# Designing a minibinder for a NifU N-terminal domain protein

The target is the NIF system FeS cluster assembly NifU N-terminal domain-containing protein from Gammaproteobacteria.

Target sequence: MFINTVTVNIDFDYQGQHYELKDVIDIDHIIYHEDFYHCVYLSIAQSNNIDLHSYQLEIMMDQTIVFSNEKGCVQGCVSQGVLDLVLLKKAYQKVECLPVIERIIQQHIPKLECSDNITKALVDAYILGKNAS

Starting binder sequence: MSLEEKEEEIREFVEKFKNASEEEIKKFAEKLSVVELRSFVSAFYDFIAEKLGISKKEGHKFYYELLEINKEELAEEAVKQLIKAIKLLQ

In silico complex, binder last:
């Protein structure tokens, strides 16, 4: 159902117990939130039934999130378990605009099969123009 | 994944449950994981917003709030959204 996902893991010890918490994050729904990593911690807490008012949540929010099993536009944005959020936001913008760009190409150059390089150039120009504002 | 593919999955769920009682839908939702429930509610928000002509931003504006409720509350929200979707496709 969702295509831009990533698996997240947090390992920590609390009161003599070892916790291995796991979740799957849908990037589409949190990518533009101002505190992306806070959303990730809340999602992990929800998936692992951690009370939002617990001391356990406070401890887990100090722990490093390990990212893996990236899918969709998240591919290439994780290196050795570490997410590059700046790179992810750039990748997401390109995926988000691609259907619009392809429709524009078909309207002006019907039946012409554009190369991937032309499509990429148009995507880059669109993103550049959008970010100039 | 395209909007067409997401809509088709929602329609398949609506068809599966269109004659089900609310209790049957609740039992189904209770078996889902948190990840599946979040995915389900979010897709229904998008689907219902499109059918009502409401912007997806408005239909999706409460996604952050879904992260602050427990699994039982999330399952209840999924039931509500499925019932709404069934009514919209009647």
């Amino acid at each position: 159902m969702f295509i831009n996902t990533v698996t997240v893991n947090i390992d920590f010890d609390y009161q003599g117990q070892h916790y291995e918490l796991k979740d799957v994050i849908d990037i589409d729904h949190i990518i533009y939130h101002e505190d992306f990593y806070h959303c990730v911690y809340l999602s992990i807490a929800q998936s692992n039934n951690i009370d939002l008012h617990s001391y356990q949540l406070e401890i887990m929010m100090d722990q490093t999130i390990v990212f893996s099993n990236e899918k969709g536009c998240v591919q290439g944005c994780v290196s050795q378990g570490v997410l590059d959020l700046v790179l992810l936001k750039k990748a997401y913008q390109k995926v988000e605009c691609l259907p619009v760009i392809e429709r524009i190409i078909q309207q002006h150059i019907p039946k012409l099969e554009c190369s991937d390089n032309i499509t990429k150039a148009l995507v880059d120009a669109y993103i550049l123009g959008k970010n100039a504002s | 994944m395209s909007l067409e593919e997401k809509e088709e999955e929602i329609r398949e769920f609506v068809e599966k449950f269109k004659n089900a009682s609310e209790e049957e839908i609740k039992k189904f939702a209770e078996k889902l994981s948190v990840v599946e429930l979040r995915s389900f509610v979010s897709a229904f928000y998008d689907f219902i917003a499109e059918k009502l002509g409401i912007s997806k931003k408005e239909g999706h504006k409460f996604y952050y709030e879904l992260l602050e409720i427990n699994k039982e509350e999330l399952a209840e929200e999924a039931v509500k959204q499925l019932i709404k979707a069934i009514k919209l496709l009647q």

All structures and outcomes here are computed rather than measured.

## L to E at position 66

Problem: What happens with L to E at position 66, in binder helix 4?

Solution: Predicted affinity falls sharply, so the starting design remains the incumbent, the best so far. L66 hydrogen-bonds through its backbone to target Q46, but the mutant cannot be placed reliably. Glutamate has the same backbone, so its negative charge may be responsible.

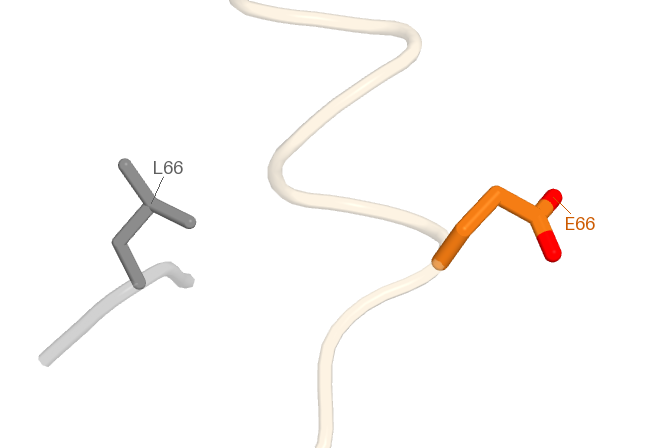
L to E at position 66 overlaid on the earlier pose, with the old side chain gray, the new orange, and no target residue (otherwise blue) near enough to draw. Each close-up shows one of several predicted models, with close polar atoms joined by dashes; the text follows the consensus of the predictions, so the two can differ.

## V to A at position 14

Problem: How does V to A at position 14, in helix 1, fare?

Solution: Predicted binding is about the same, and the incumbent stays. Neither side chain makes lasting contact with the target.

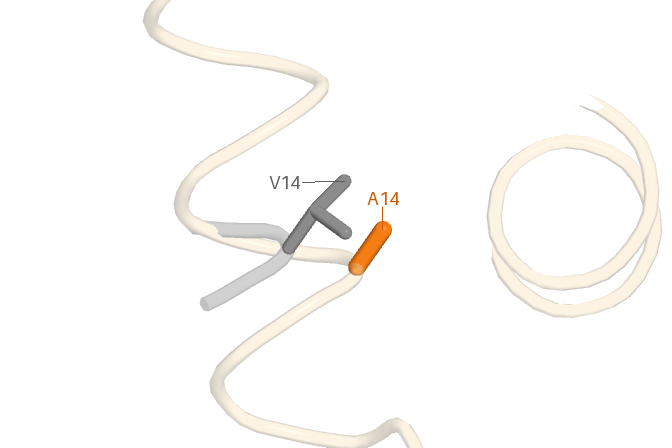
V to A at position 14, with no target residue nearby.

## E to N at position 9

Problem: What does E to N at position 9, in helix 1, do?

Solution: The mutant scores level with the incumbent and is set aside. E9 only grazes target M1, and asparagine finds no regular partner, so little is lost.

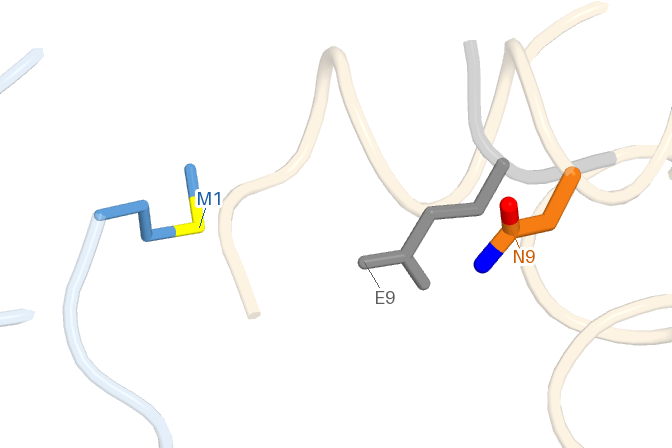
E to N at position 9, beside target M1.

## E to K at position 68

Problem: What follows from E to K at position 68, in helix 4?

Solution: Predicted affinity rises sharply, and this mutant becomes the incumbent. Both side chains rest against target L52, so contacts do not explain the gain. The charge reversal may suit a target that is acidic overall.

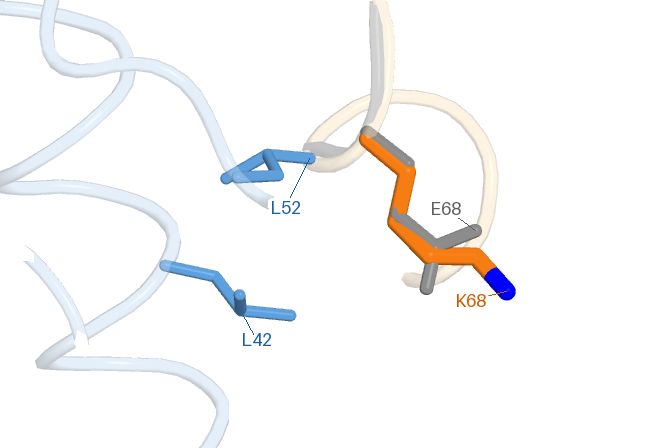
E to K at position 68, with target L42 and L52.

## V to S at position 35

Problem: How does V to S at position 35, in helix 3, compare?

Solution: Predicted binding is weaker, so valine stays. V35 brushes target D23 and S47, whereas serine hydrogen-bonds to the backbone of target V24. Binder M1 loses its packing against target M1, which may outweigh that bond.

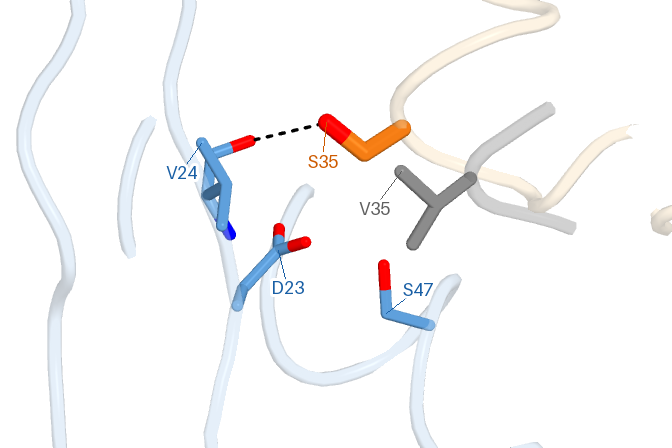
V to S at position 35, with target D23, V24 and S47.

## L to K at position 67

Problem: What is the effect of L to K at position 67, in helix 4?

Solution: The mutant scores far below the incumbent and is dropped. L67 nestles against target C39, L42 and S43, while lysine leaves the binder without a dependable placement. Burying a charge in this largely nonpolar patch is probably costly.

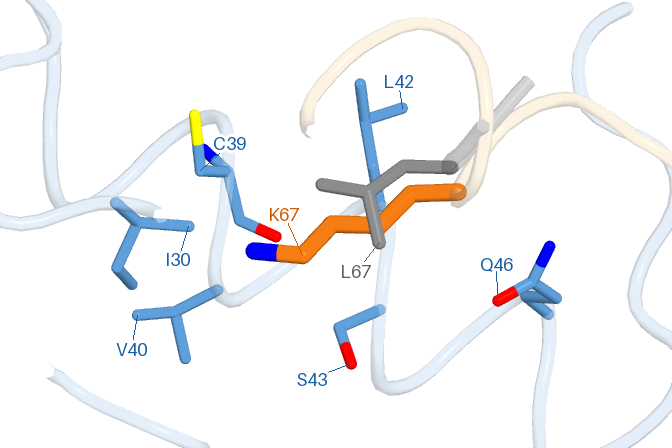
L to K at position 67 overlaid on the earlier pose, near target C39, L42 and S43.

## L to R at position 66

Problem: What comes of L to R at position 66?

Solution: Predicted affinity holds steady, and leucine stays. Arginine preserves the backbone hydrogen bond to target Q46. This suggests that glutamate's penalty comes from negative charge rather than from losing leucine.

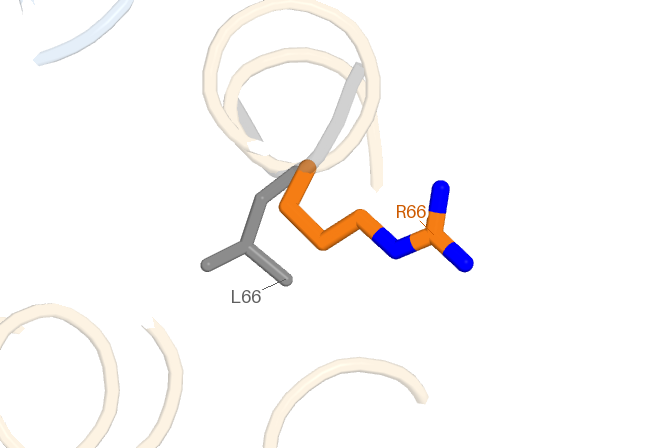
L to R at position 66, with no target residue nearby.

## S to G at position 42

Problem: How does S to G at position 42, in helix 3, turn out?

Solution: The mutant is expected to be a stronger binder and becomes the incumbent. Serine lies against target F2 and H29, while glycine only skims H29. Binder V35 now meets target F2, and binder K57 meets target Y32, perhaps because the helices settle differently.

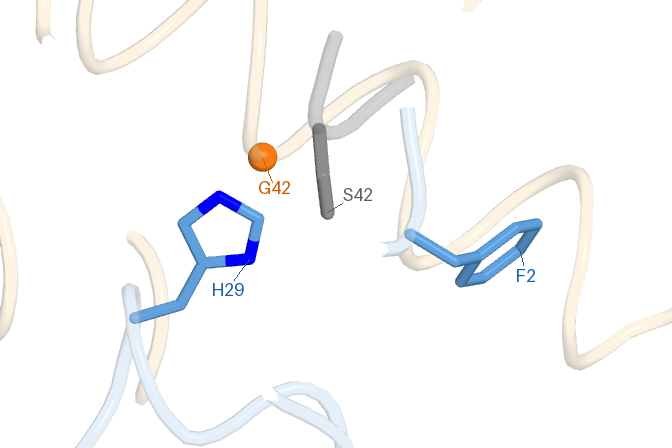
S to G at position 42, with target F2 and H29.

## G to N at position 42

Problem: What happens with G to N at position 42?

Solution: Predicted binding is little changed, so glycine stays. Asparagine restores this position's packing against target F2 and H29. Other contacts trade off: binder D46 gains target H29, for example, while binder V35 loses target F2. Small size alone therefore seems not to explain glycine's advantage over serine.

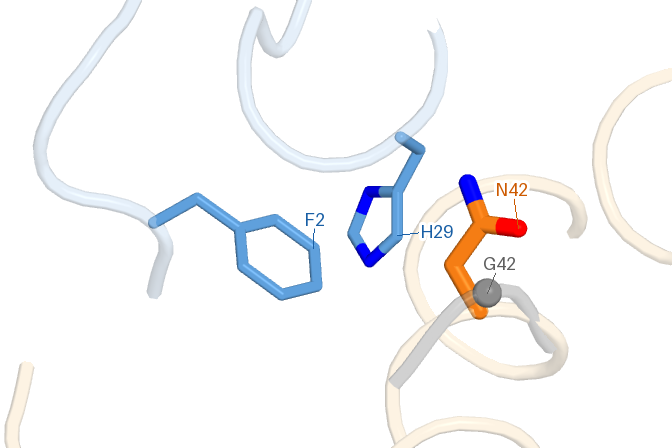
G to N at position 42, with target F2 and H29.

## V to S at position 35, with G42

Problem: What does V to S at position 35 do in a binder carrying G42?

Solution: Predicted affinity rises, making this the incumbent. Valine leans on target F2, whereas serine only brushes target F2, D23, V24 and S47. Binder K6 gains packing against target M1 and I3 and a hydrogen bond to that methionine's backbone, although binder M1 loses target I3 and binder R38 loses a bond to target S43. The same change scores below the incumbent when the binder has S42, so the two positions appear coupled, possibly through how helix 3 sits.

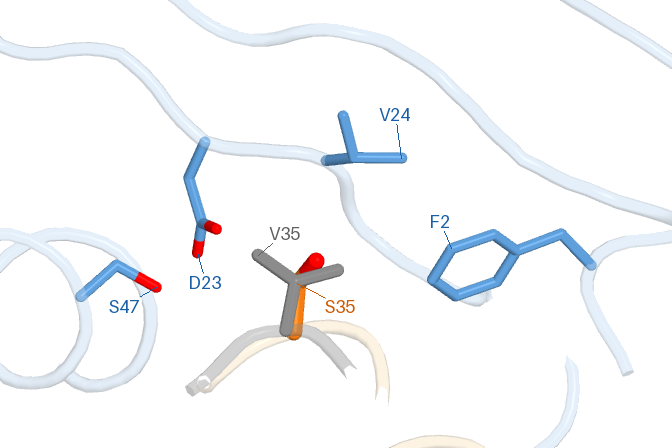
V to S at position 35, with target F2, D23, V24 and S47.

## K to V at position 56

Problem: How does K to V at position 56, in helix 4, fare?

Solution: The mutant roughly ties the incumbent, which stays. Valine gives up lysine's packing against target Y32, hydrogen bond to Y92 and salt bridge with E96. Shifts elsewhere, including binder F40 reaching target M1, may compensate.

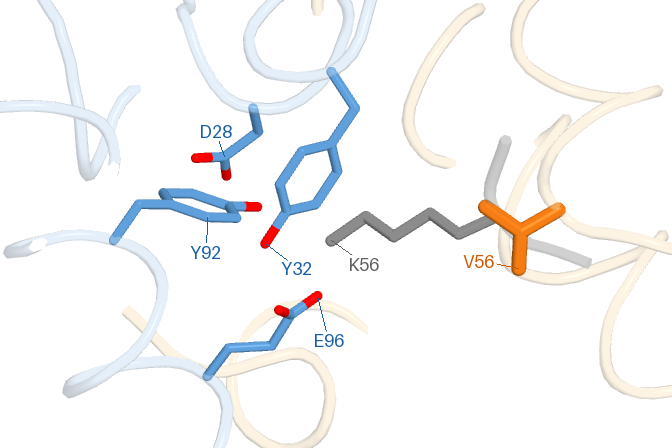
K to V at position 56, with target Y32, Y92 and E96.

## S to T at position 2

Problem: What follows from S to T at position 2, in helix 1?

Solution: Predicted affinity is essentially unchanged, and serine stays. S2 sits against target I3 and threonine against target D28, apparently an even exchange between similar side chains.

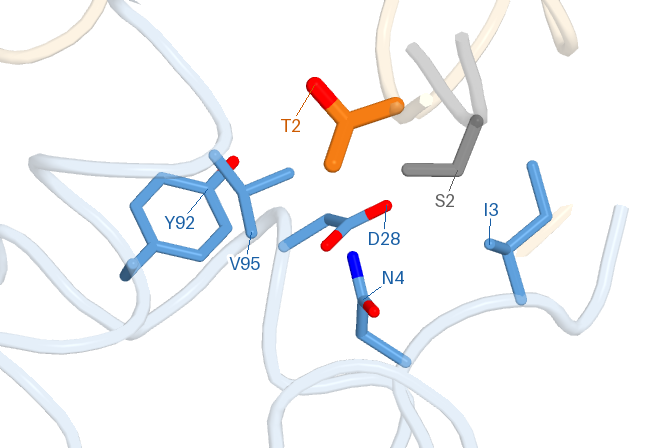
S to T at position 2, near target I3 and D28.

## K to L at position 57

Problem: What is the effect of K to L at position 57, in helix 4?

Solution: Predicted binding is comparable, so lysine stays. Leucine loses the contact with target Y32. New packing elsewhere, such as binder L74 against target Q46, may offset this and neighbouring losses.

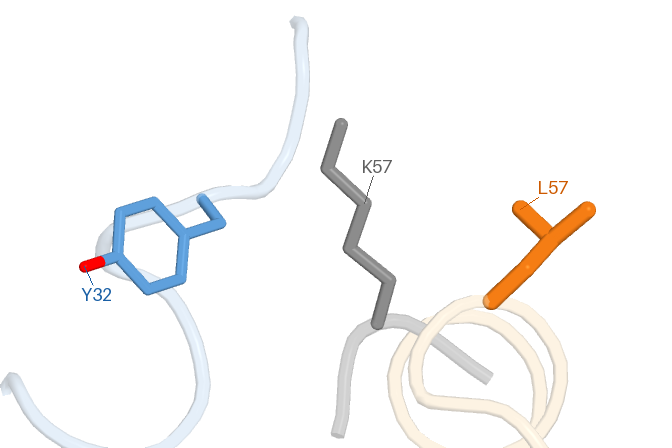
K to L at position 57, beside target Y32.

## L to I at position 3

Problem: How does L to I at position 3, in helix 1, compare?

Solution: The mutant scores alongside the incumbent and is not kept. Leucine hardly reaches target E96, and isoleucine has no consistent partner, so little seems at stake.

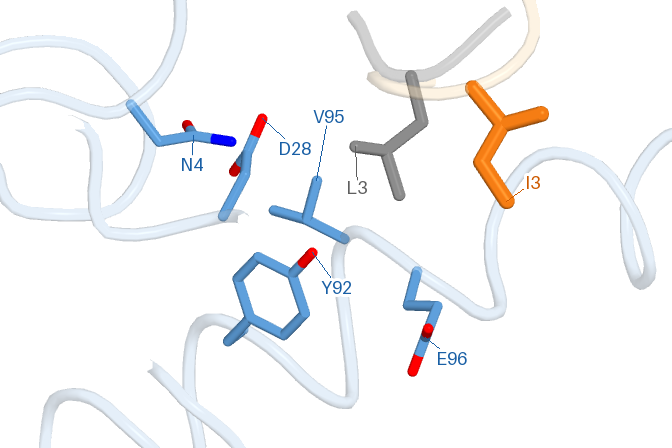
L to I at position 3, near target Y92, V95 and E96.

## K to Y at position 56

Problem: What comes of K to Y at position 56?

Solution: Predicted affinity stays about level, and lysine remains. Like valine, tyrosine loses target Y32, Y92 and E96, while binder S35 bonds to the backbone of target V24 and binder F40 meets target M1. Lysine's contacts look replaceable.

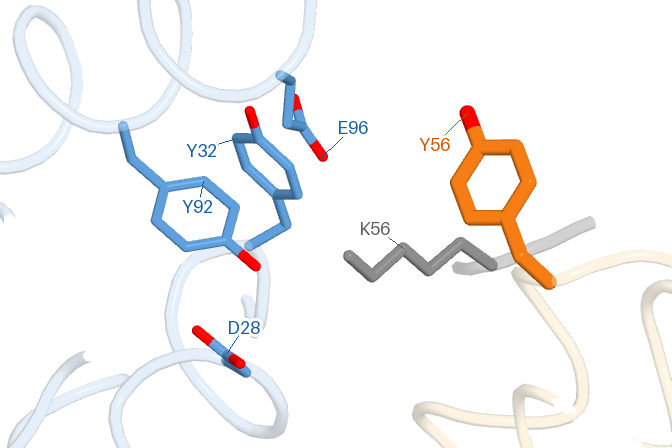
K to Y at position 56, with target Y32, Y92 and E96.

## L to M at position 3

Problem: What does L to M at position 3 do?

Solution: Predicted binding is much the same, so leucine stays. A glancing contact with target E96 gives way to equally faint ones with target D28 and Y92.

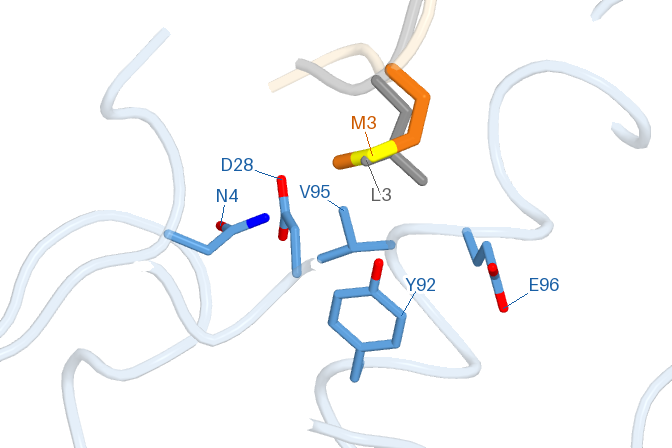
L to M at position 3, near target D28, Y92 and E96.

## L to M at position 67

Problem: How does L to M at position 67 turn out?

Solution: The mutant scores on a par with the incumbent, which stays. Methionine covers target C39, L42 and S43 as leucine does. Given lysine's result, the site appears to need a hydrophobic side chain.

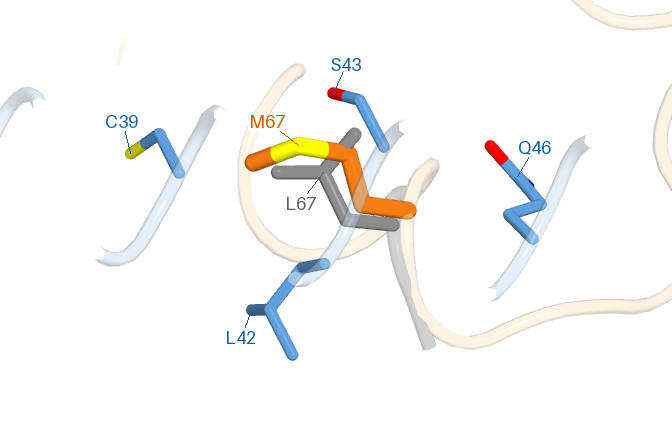
L to M at position 67, with target C39, L42, S43 and Q46.

## S to F at position 39

Problem: What happens with S to F at position 39, in helix 3?

Solution: The mutant is expected to be a weaker binder and is dropped. Serine fits against target F2 and D26, hydrogen-bonding to D26 and the backbone of target M1. Phenylalanine contacts target T5, V24 and D26 but lacks a hydroxyl for such bonds. Binder K6 also loses its bonds to target M1 and D26, so the ring probably disrupts a polar network.

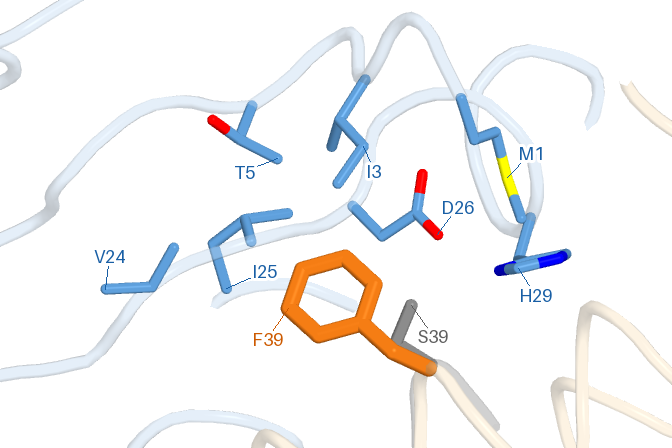
S to F at position 39, near target M1, T5, V24 and D26.

## The final design

The best design carries E to K at position 68, S to G at position 42 and V to S at position 35. Its predicted binding is far stronger than the starting design's, and its interface is modelled with confidence.

Final sequence: MSLEEKEEEIREFVEKFKNASEEEIKKFAEKLSVSELRSFVGAFYDFIAEKLGISKKEGHKFYYELLKINKEELAEEAVKQLIKAIKLLQ

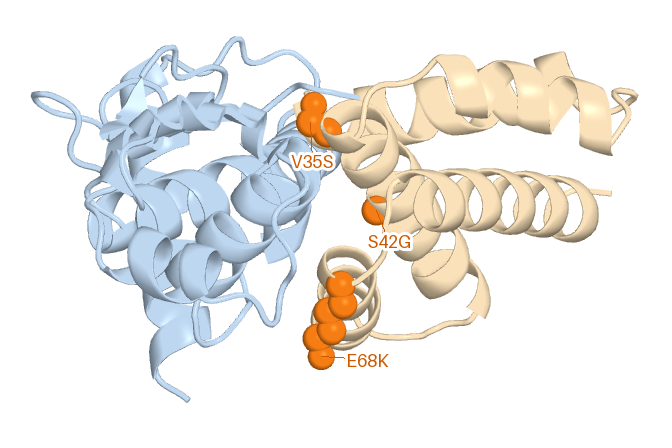
The final complex, with the target pale blue, the binder pale orange and the changed side chains as orange spheres.

## What this target wants

Binder helices 3 and 4 carry most of the modelled interface. R38 forms a salt bridge with target D23 and hydrogen bonds to target Q46 and S47. The rings of binder H60, Y63 and Y64 cover the target from H29 to H33, with Y64 also reaching H38, C39 and L42. From helix 1, K6 pairs with target D26 and D28. None of these binder positions is varied, so their importance is inferred from contacts.

On the binder, the predictions favor leucine or methionine at 67, a small hydrogen-bonding serine at 39, and lysine over glutamate at 68. They favor glycine or asparagine at 42, and serine at 35 when G42 is present. Positions 2, 3, 9, 14, 56 and 57 tolerate the changes tried. The predictions argue against glutamate at 66, lysine at 67, bulky phenylalanine at 39, and pairing S35 with S42.